# Reshaping a nanobody against a FeoA-like protein

The target is the ferrous iron transporter FeoA-like domain-containing protein from Methylophaga.

Target sequence: MTDSSLACTLWQLQEGKSAFILATNKDINPILDARIQDLGLGIGEQIRCLCKGPFNGTIVIQVGDCIYSLDPSLAKQIQVIALG

Starting nanobody, numbered sequentially along the chain: QVQLVESGGGLVQAGGSLRLSCAASGYTSSIYIYGWFRQAPGKEREGVAAMNVGGGTPLYADSVKGRFTISRDKGKNTVYLQMDSLKPEDTATYYCAAASRDVYGPSKTHWGQGTQVTVSS

This is the structural model for those sequences.
Amino acid sequence: MTDSSLACTLWQLQEGKSAFILATNKDINPILDARIQDLGLGIGEQIRCLCKGPFNGTIVIQVGDCIYSLDPSLAKQIQVIALG
Amino acid sequence: QVQLVESGGGLVQAGGSLRLSCAASGYTSSIYIYGWFRQAPGKEREGVAAMNVGGGTPLYADSVKGRFTISRDKGKNTVYLQMDSLKPEDTATYYCAAASRDVYGPSKTHWGQGTQVTVSS
């Protein structure tokens, strides 16, 4: 069993589903890593996918009371454990 | 460095209950998420329940919500899955999982060997 079979990227989280953040890419750009932390997307945080943006160009997520729209370059760097 | 051992599986009639336990040992202070997963024959492994060690609301798969409860004994590094109102479709091998992270290291996932749950009609 590999981590990819039981974890997915935040970009893959389906509309209406929640997840815990497992990890970020260890080779991530430091600017993107800092942005992840500023948005409160730390390891262990709970997030919910509210919808996908126009033309599948973003994912809209809720973290606590805040709603963010993330592009794929950031969302693909975050691994989550999502429950069906 | 982290070992997970499940117990509590068995054969139960539909409508019955089971409580699974997962004992964590080794470098358990690095664990920040516990989870339960299951895999039925011919199916992909799916997440059933997960919780953050620091608290908050656990997450559940829609198929088990309201019937299963994940909990943890803070003092014993033991995670439980209380399974009530069991159905034959809950028949699967159940795995305990944990995500851990050293202070400056990458996150790692850990898996137990699995315990069989069989629900007869």

All structures and binding changes here are computed predictions, unconfirmed by measurement.

## T57→S + L59→I

Is binding impaired by T57→S + L59→I in the binder's CDR2 loop? No, it is predicted to be preserved. Isoleucine covers the same target residues as leucine (S18, A19, F20, Q46 and L83), while serine, like threonine, only grazes F20 and Q46. The starting design stays.

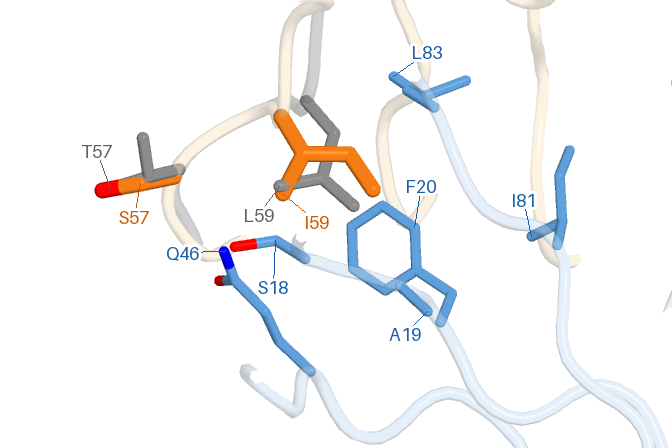
L59→I + T57→S near target F20, Q46 and L83, with old side chains gray, new ones orange and target residues blue. The close-ups each come from a single predicted structure, whose polar contacts are dashed; the description keeps to bonds found in a majority of the models.

## Y32→N + T109→I

Does Y32→N + T109→I improve recognition of the target? No, predicted recognition worsens. In CDR1, Y32 rests against target L22, I43 and G44 and hydrogen-bonds to the L22 backbone, whereas T109 in CDR3 has no lasting contact. The mutant cannot be placed reliably. Losing the ring is a plausible cause, though this pair cannot establish it.

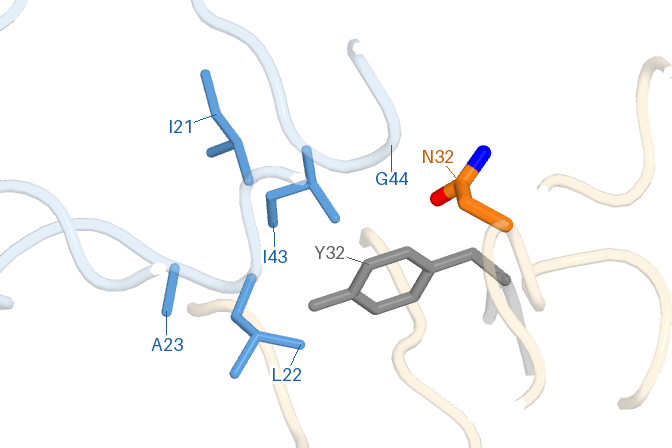
Y32→N beside target L22, I43 and G44.

## K108→F

How does K108→F rate as a change to binding? Beneficial, the prediction says. This CDR3 lysine has no steady partner, but phenylalanine lies against target I81, probably a better match for that hydrophobic side chain. The binder also shifts: its T57 backbone bonds to target Q46 and its Y104 meets target K26, while its A61 leaves target G84. This becomes the best design so far.

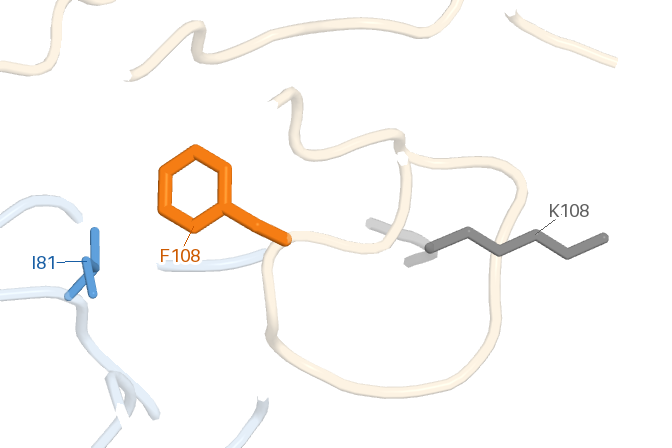
K108→F beside target I81, with the old binder overlaid on the new pose.

## Y104→F + S107→N

What does Y104→F + S107→N in CDR3 do to affinity? Nothing discernible is predicted. The ring at 104 keeps target N25 and trades K26 for T24, Q77 and Q79. Residue 107 leaves target D3 to touch L22 and hydrogen-bond to Q79, as the binder's G105 backbone also bonds to Q79. New contacts need not add up to a gain, and neither swap is kept.

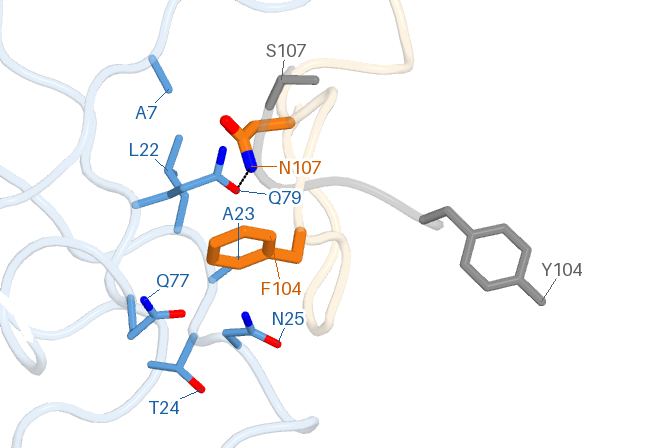
Y104→F + S107→N near target L22, N25 and Q79, with the old binder overlaid on the new pose.

## Y104→F + S107→K

Does Y104→F + S107→K raise binding? It doesn't; predicted binding falls. F104 again leaves target K26, while K107 stays against target D3 as serine does. Only position 107 differs from the previous mutant, so asparagine's bond to target Q79 may supply something lysine cannot.

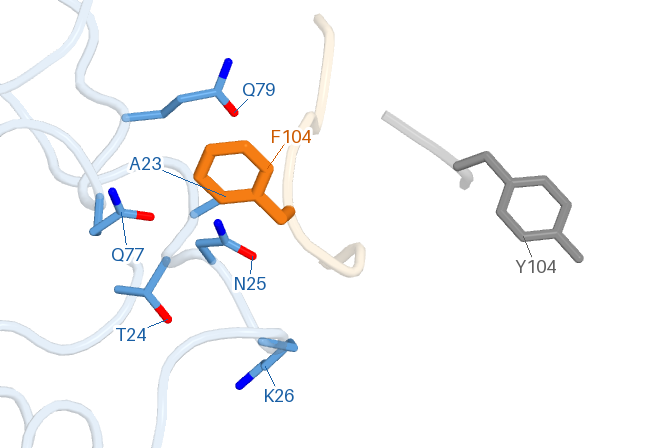
Y104→F near target T24, N25, K26 and Q79, with the old binder overlaid on the new pose.

## N52→V + T109→I

Is binding impaired by N52→V + T109→I? Yes, severely, in the prediction. In CDR2, N52 touches target F20 and hydrogen-bonds to the G44 backbone. Valine touches both, but its side chain cannot make that bond, and I109 only brushes the target. The binder shifts, losing contacts that include its F108 against target I81.

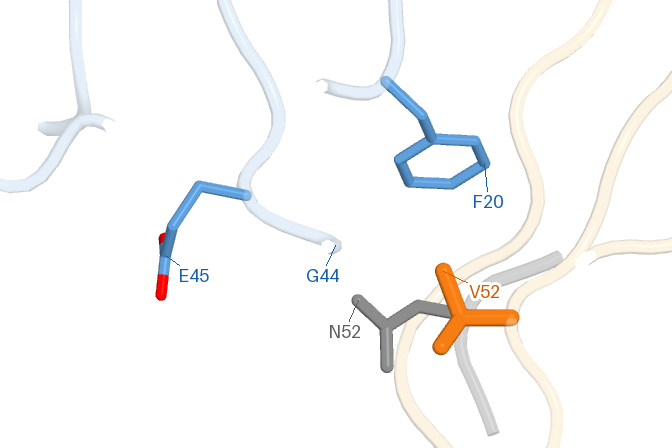
N52→V beside target F20, G44 and E45.

## N52→D + L59→K

Does N52→D + L59→K confer better recognition? No, predicted recognition is far worse, and no trustworthy pose emerges. Both swaps introduce charge where the binder covers target F20. Aspartate lacks asparagine's hydrogen-bond donor, and lysine is costly to bury, so either could be responsible.

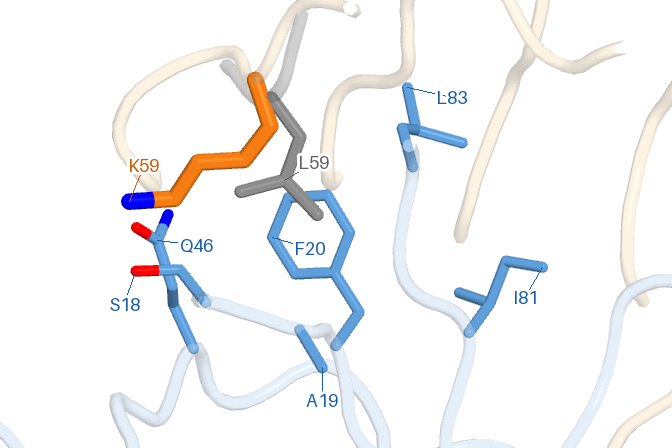
L59→K near target S18, F20 and L83, with the mutant overlaid on the earlier pose.

## N52→V

How should we rate N52→V alone? Harmful to binding, by prediction. Valine still reaches target F20 and G44, so the missing backbone bond is a likely cause, though binder Y32 also loses target G44 and binder Y104 loses K26. The drop is smaller than with T109→I alongside, suggesting that isoleucine adds harm in that pairing.

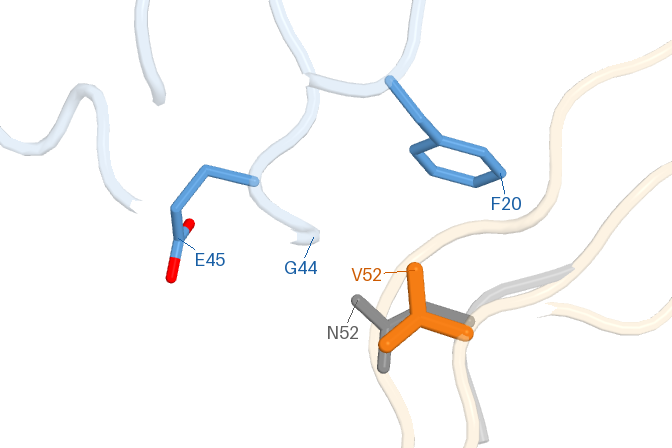
N52→V with target F20, G44 and E45.

## M51→L + N52→T

What happens to affinity with M51→L + N52→T? Computed affinity decreases. Binder position 51 scarcely reaches target F20 either way. T52 sits against target F20 and G44 but makes no bond to the backbone despite its hydroxyl, which hints that asparagine's reach and geometry matter as well as its polarity.

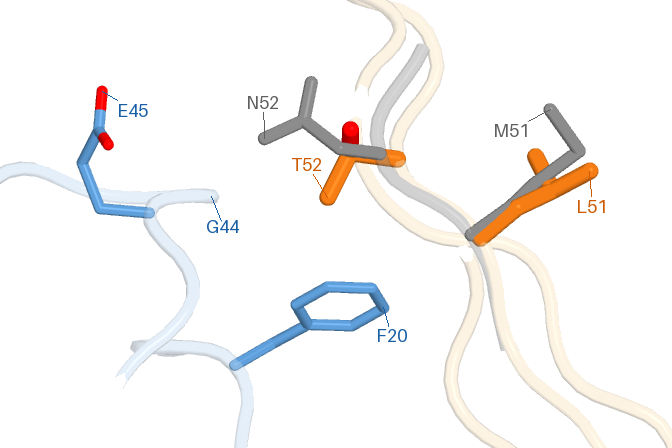
N52→T + M51→L near target F20, G44 and E45.

## L59→M + P106→A

Does L59→M + P106→A raise binding? It doesn't; it lowers predicted binding sharply. Methionine keeps leucine's partners, while alanine in CDR3 only skims target Q79, where proline sits snugly. The pose moves, separating binder N52 from target F20 and breaking bonds to target Q46 and G84. Both swaps add flexibility, which may unsettle the fit, but their effects cannot be separated.

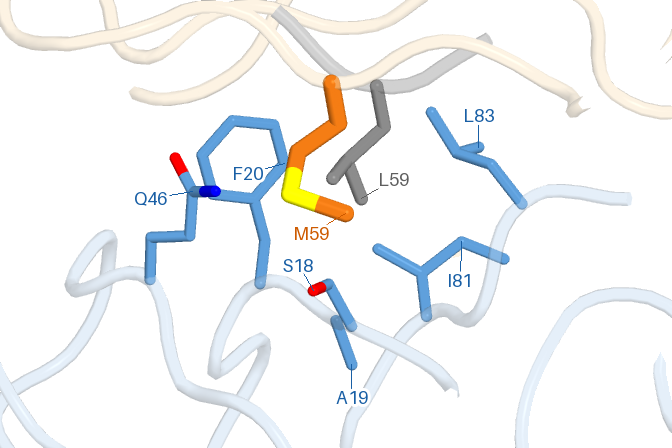
L59→M among target S18, F20, Q46 and L83.

## I33→V + Y104→W

Is binding impaired by I33→V + Y104→W? Yes, it is predicted to be. In CDR1, the smaller V33 still touches target F20. W104 gives up target K26 and spreads over T24, N25, Q77, I78 and Q79, and binder D102 gains contacts that include a salt bridge to K26. These richer contacts do not explain the decline.

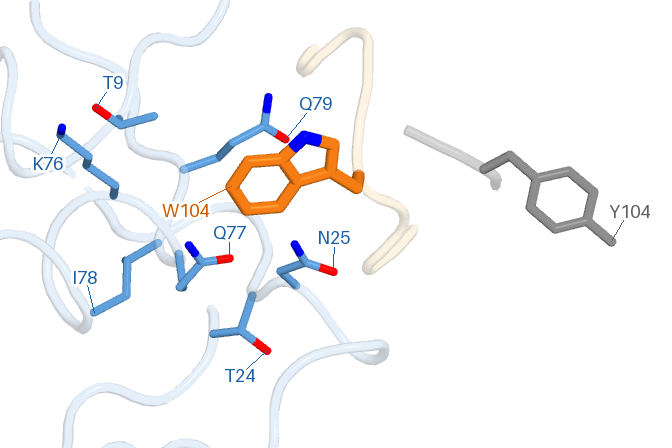
Y104→W near target T24, N25, Q77 and Q79, with the old binder overlaid on the new pose.

## P106→Y + T109→Y

Does P106→Y + T109→Y improve recognition? Yes, modelled recognition improves. Residue 106 moves from target Q79 to K26, and Y109 reaches target L6, A7 and L22, where threonine has no steady hold. The binder resettles, bringing its F37 and A50 onto target I81 and bonding to target G84 through G47 instead of D62. Broad rings plausibly cover more nonpolar surface, though neither swap can claim the credit alone. Both join K108→F in the best design so far.

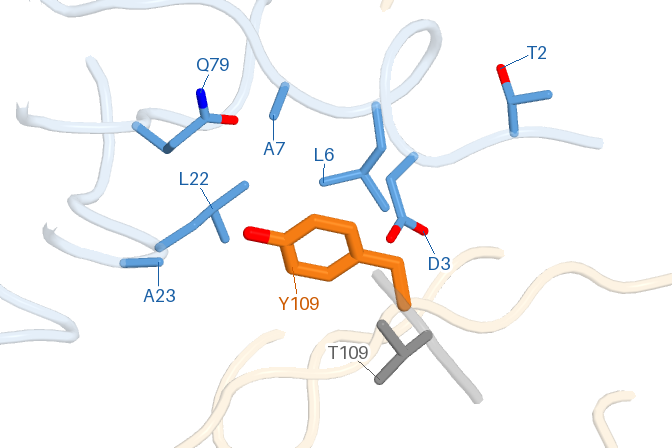
T109→Y beside target L6, A7 and L22.

## Y32→N

How does Y32→N rate by itself? Very harmful to predicted binding, with no dependable pose. Tyrosine lies against target L22 and I43 and bonds to the L22 backbone. Asparagine is probably too short and polar to cover those hydrophobic side chains.

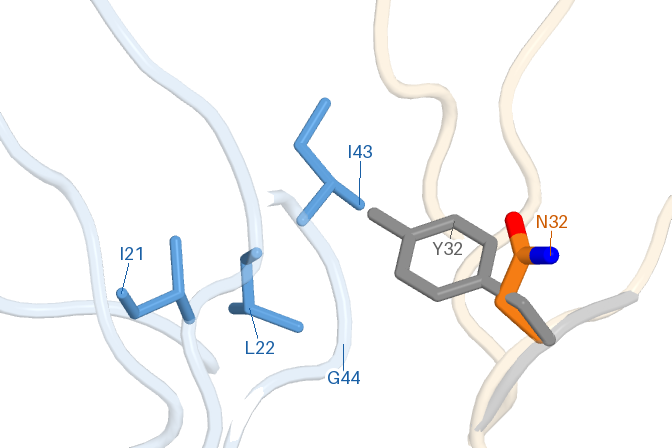
Y32→N near target L22 and I43, with the mutant overlaid on the earlier pose.

## Y32→F + S107→T

How does Y32→F + S107→T affect affinity? Predicted affinity increases. F32 gives up the bond to the target L22 backbone but keeps L22 and I43 and adds G44. Binder S107 by now also bonds to that backbone; threonine preserves this bond and, with an extra methyl group, nestles against L22. Either swap may drive the gain, but the hydroxyl at 32 appears dispensable here. Both are carried forward.

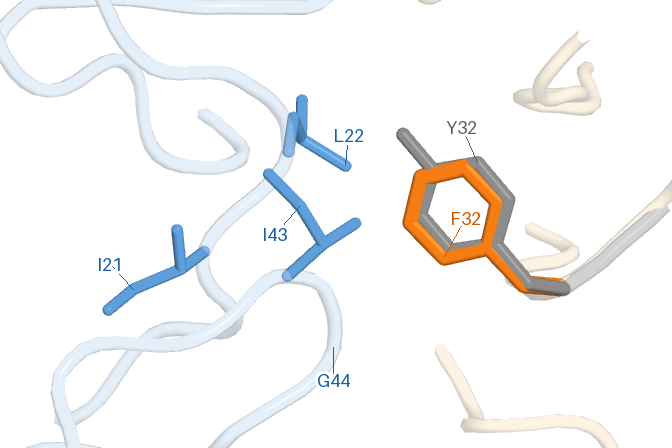
Y32→F beside target L22, I43 and G44.

## T57→L + R101→A

Does T57→L + R101→A raise binding? It doesn't; predicted binding is flat. L57 bonds to target Q46 through its backbone, while shortening R101 in CDR3 removes its contact with target I43. The binder's Y104 backbone also loses a bond to target K26. These changes may cancel or simply be small, and the best design so far stands.

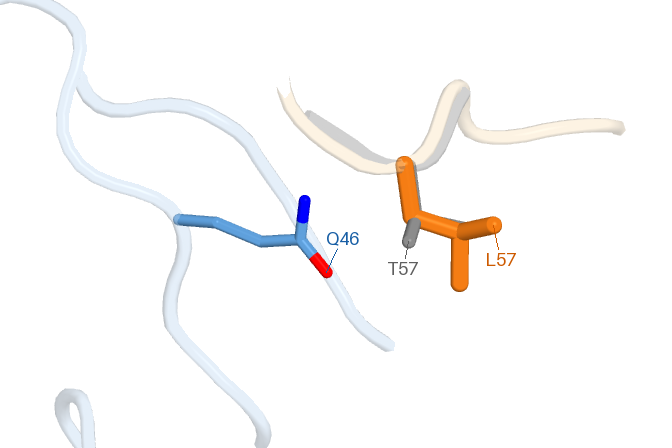
T57→L beside target Q46.

## R101→A

Is binding impaired by R101→A alone? No, it is predicted to hold. Alanine hardly reaches target I43, and binder Y104 again loses its bond to target K26. Neither contact seems to contribute much, so T57→L probably has little to offset in the previous mutant. The swap is not kept.

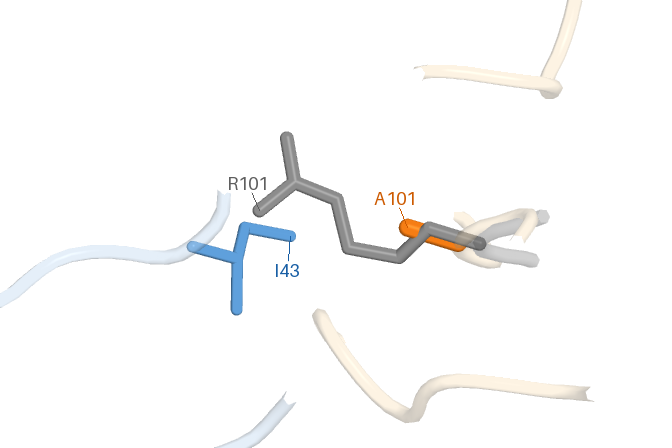
R101→A beside target I43.

## What this target wants from a binder

The best design overall carries Y32→F + P106→Y + S107→T + K108→F + T109→Y. It is predicted to bind far better than the start, with a confidently modelled interface.

Final sequence: QVQLVESGGGLVQAGGSLRLSCAASGYTSSIFIYGWFRQAPGKEREGVAAMNVGGGTPLYADSVKGRFTISRDKGKNTVYLQMDSLKPEDTATYYCAAASRDVYGYTFYHWGQGTQVTVSS

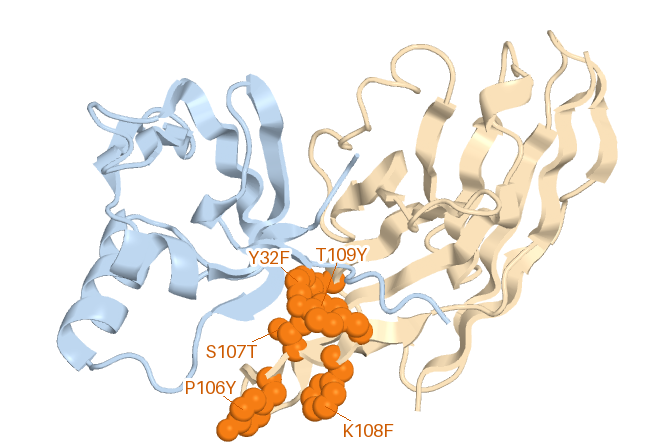
The final complex, with the target pale blue, the binder pale orange and side chains that differ from the start as orange spheres.

The predictions favor hydrophobic cover over target L6, F20, L22, I43 and I81. On the binder, that means an aromatic ring at 32, I33 and a leucine or isoleucine at 59 against target F20, and framework F37 and W111 against target L6. In CDR3 they favor phenylalanine at 108, although it has no steady target contact in the final pose, and the paired tyrosines at 106 and 109.

Among polar groups, they favor binder N52 bonding to the target G44 backbone and, alongside F32, binder T107 bonding to the target L22 backbone. Binder D62 retains a salt bridge to target K17, though its worth is untested. Binder positions 57 and 101 tolerate the swaps tried.

The predictions argue against asparagine at 32 and against replacing N52. Lysine at 107 fares worse than asparagine, and the pairs N52→D + L59→K, L59→M + P106→A and I33→V + Y104→W are all disfavored, the last despite its added contacts.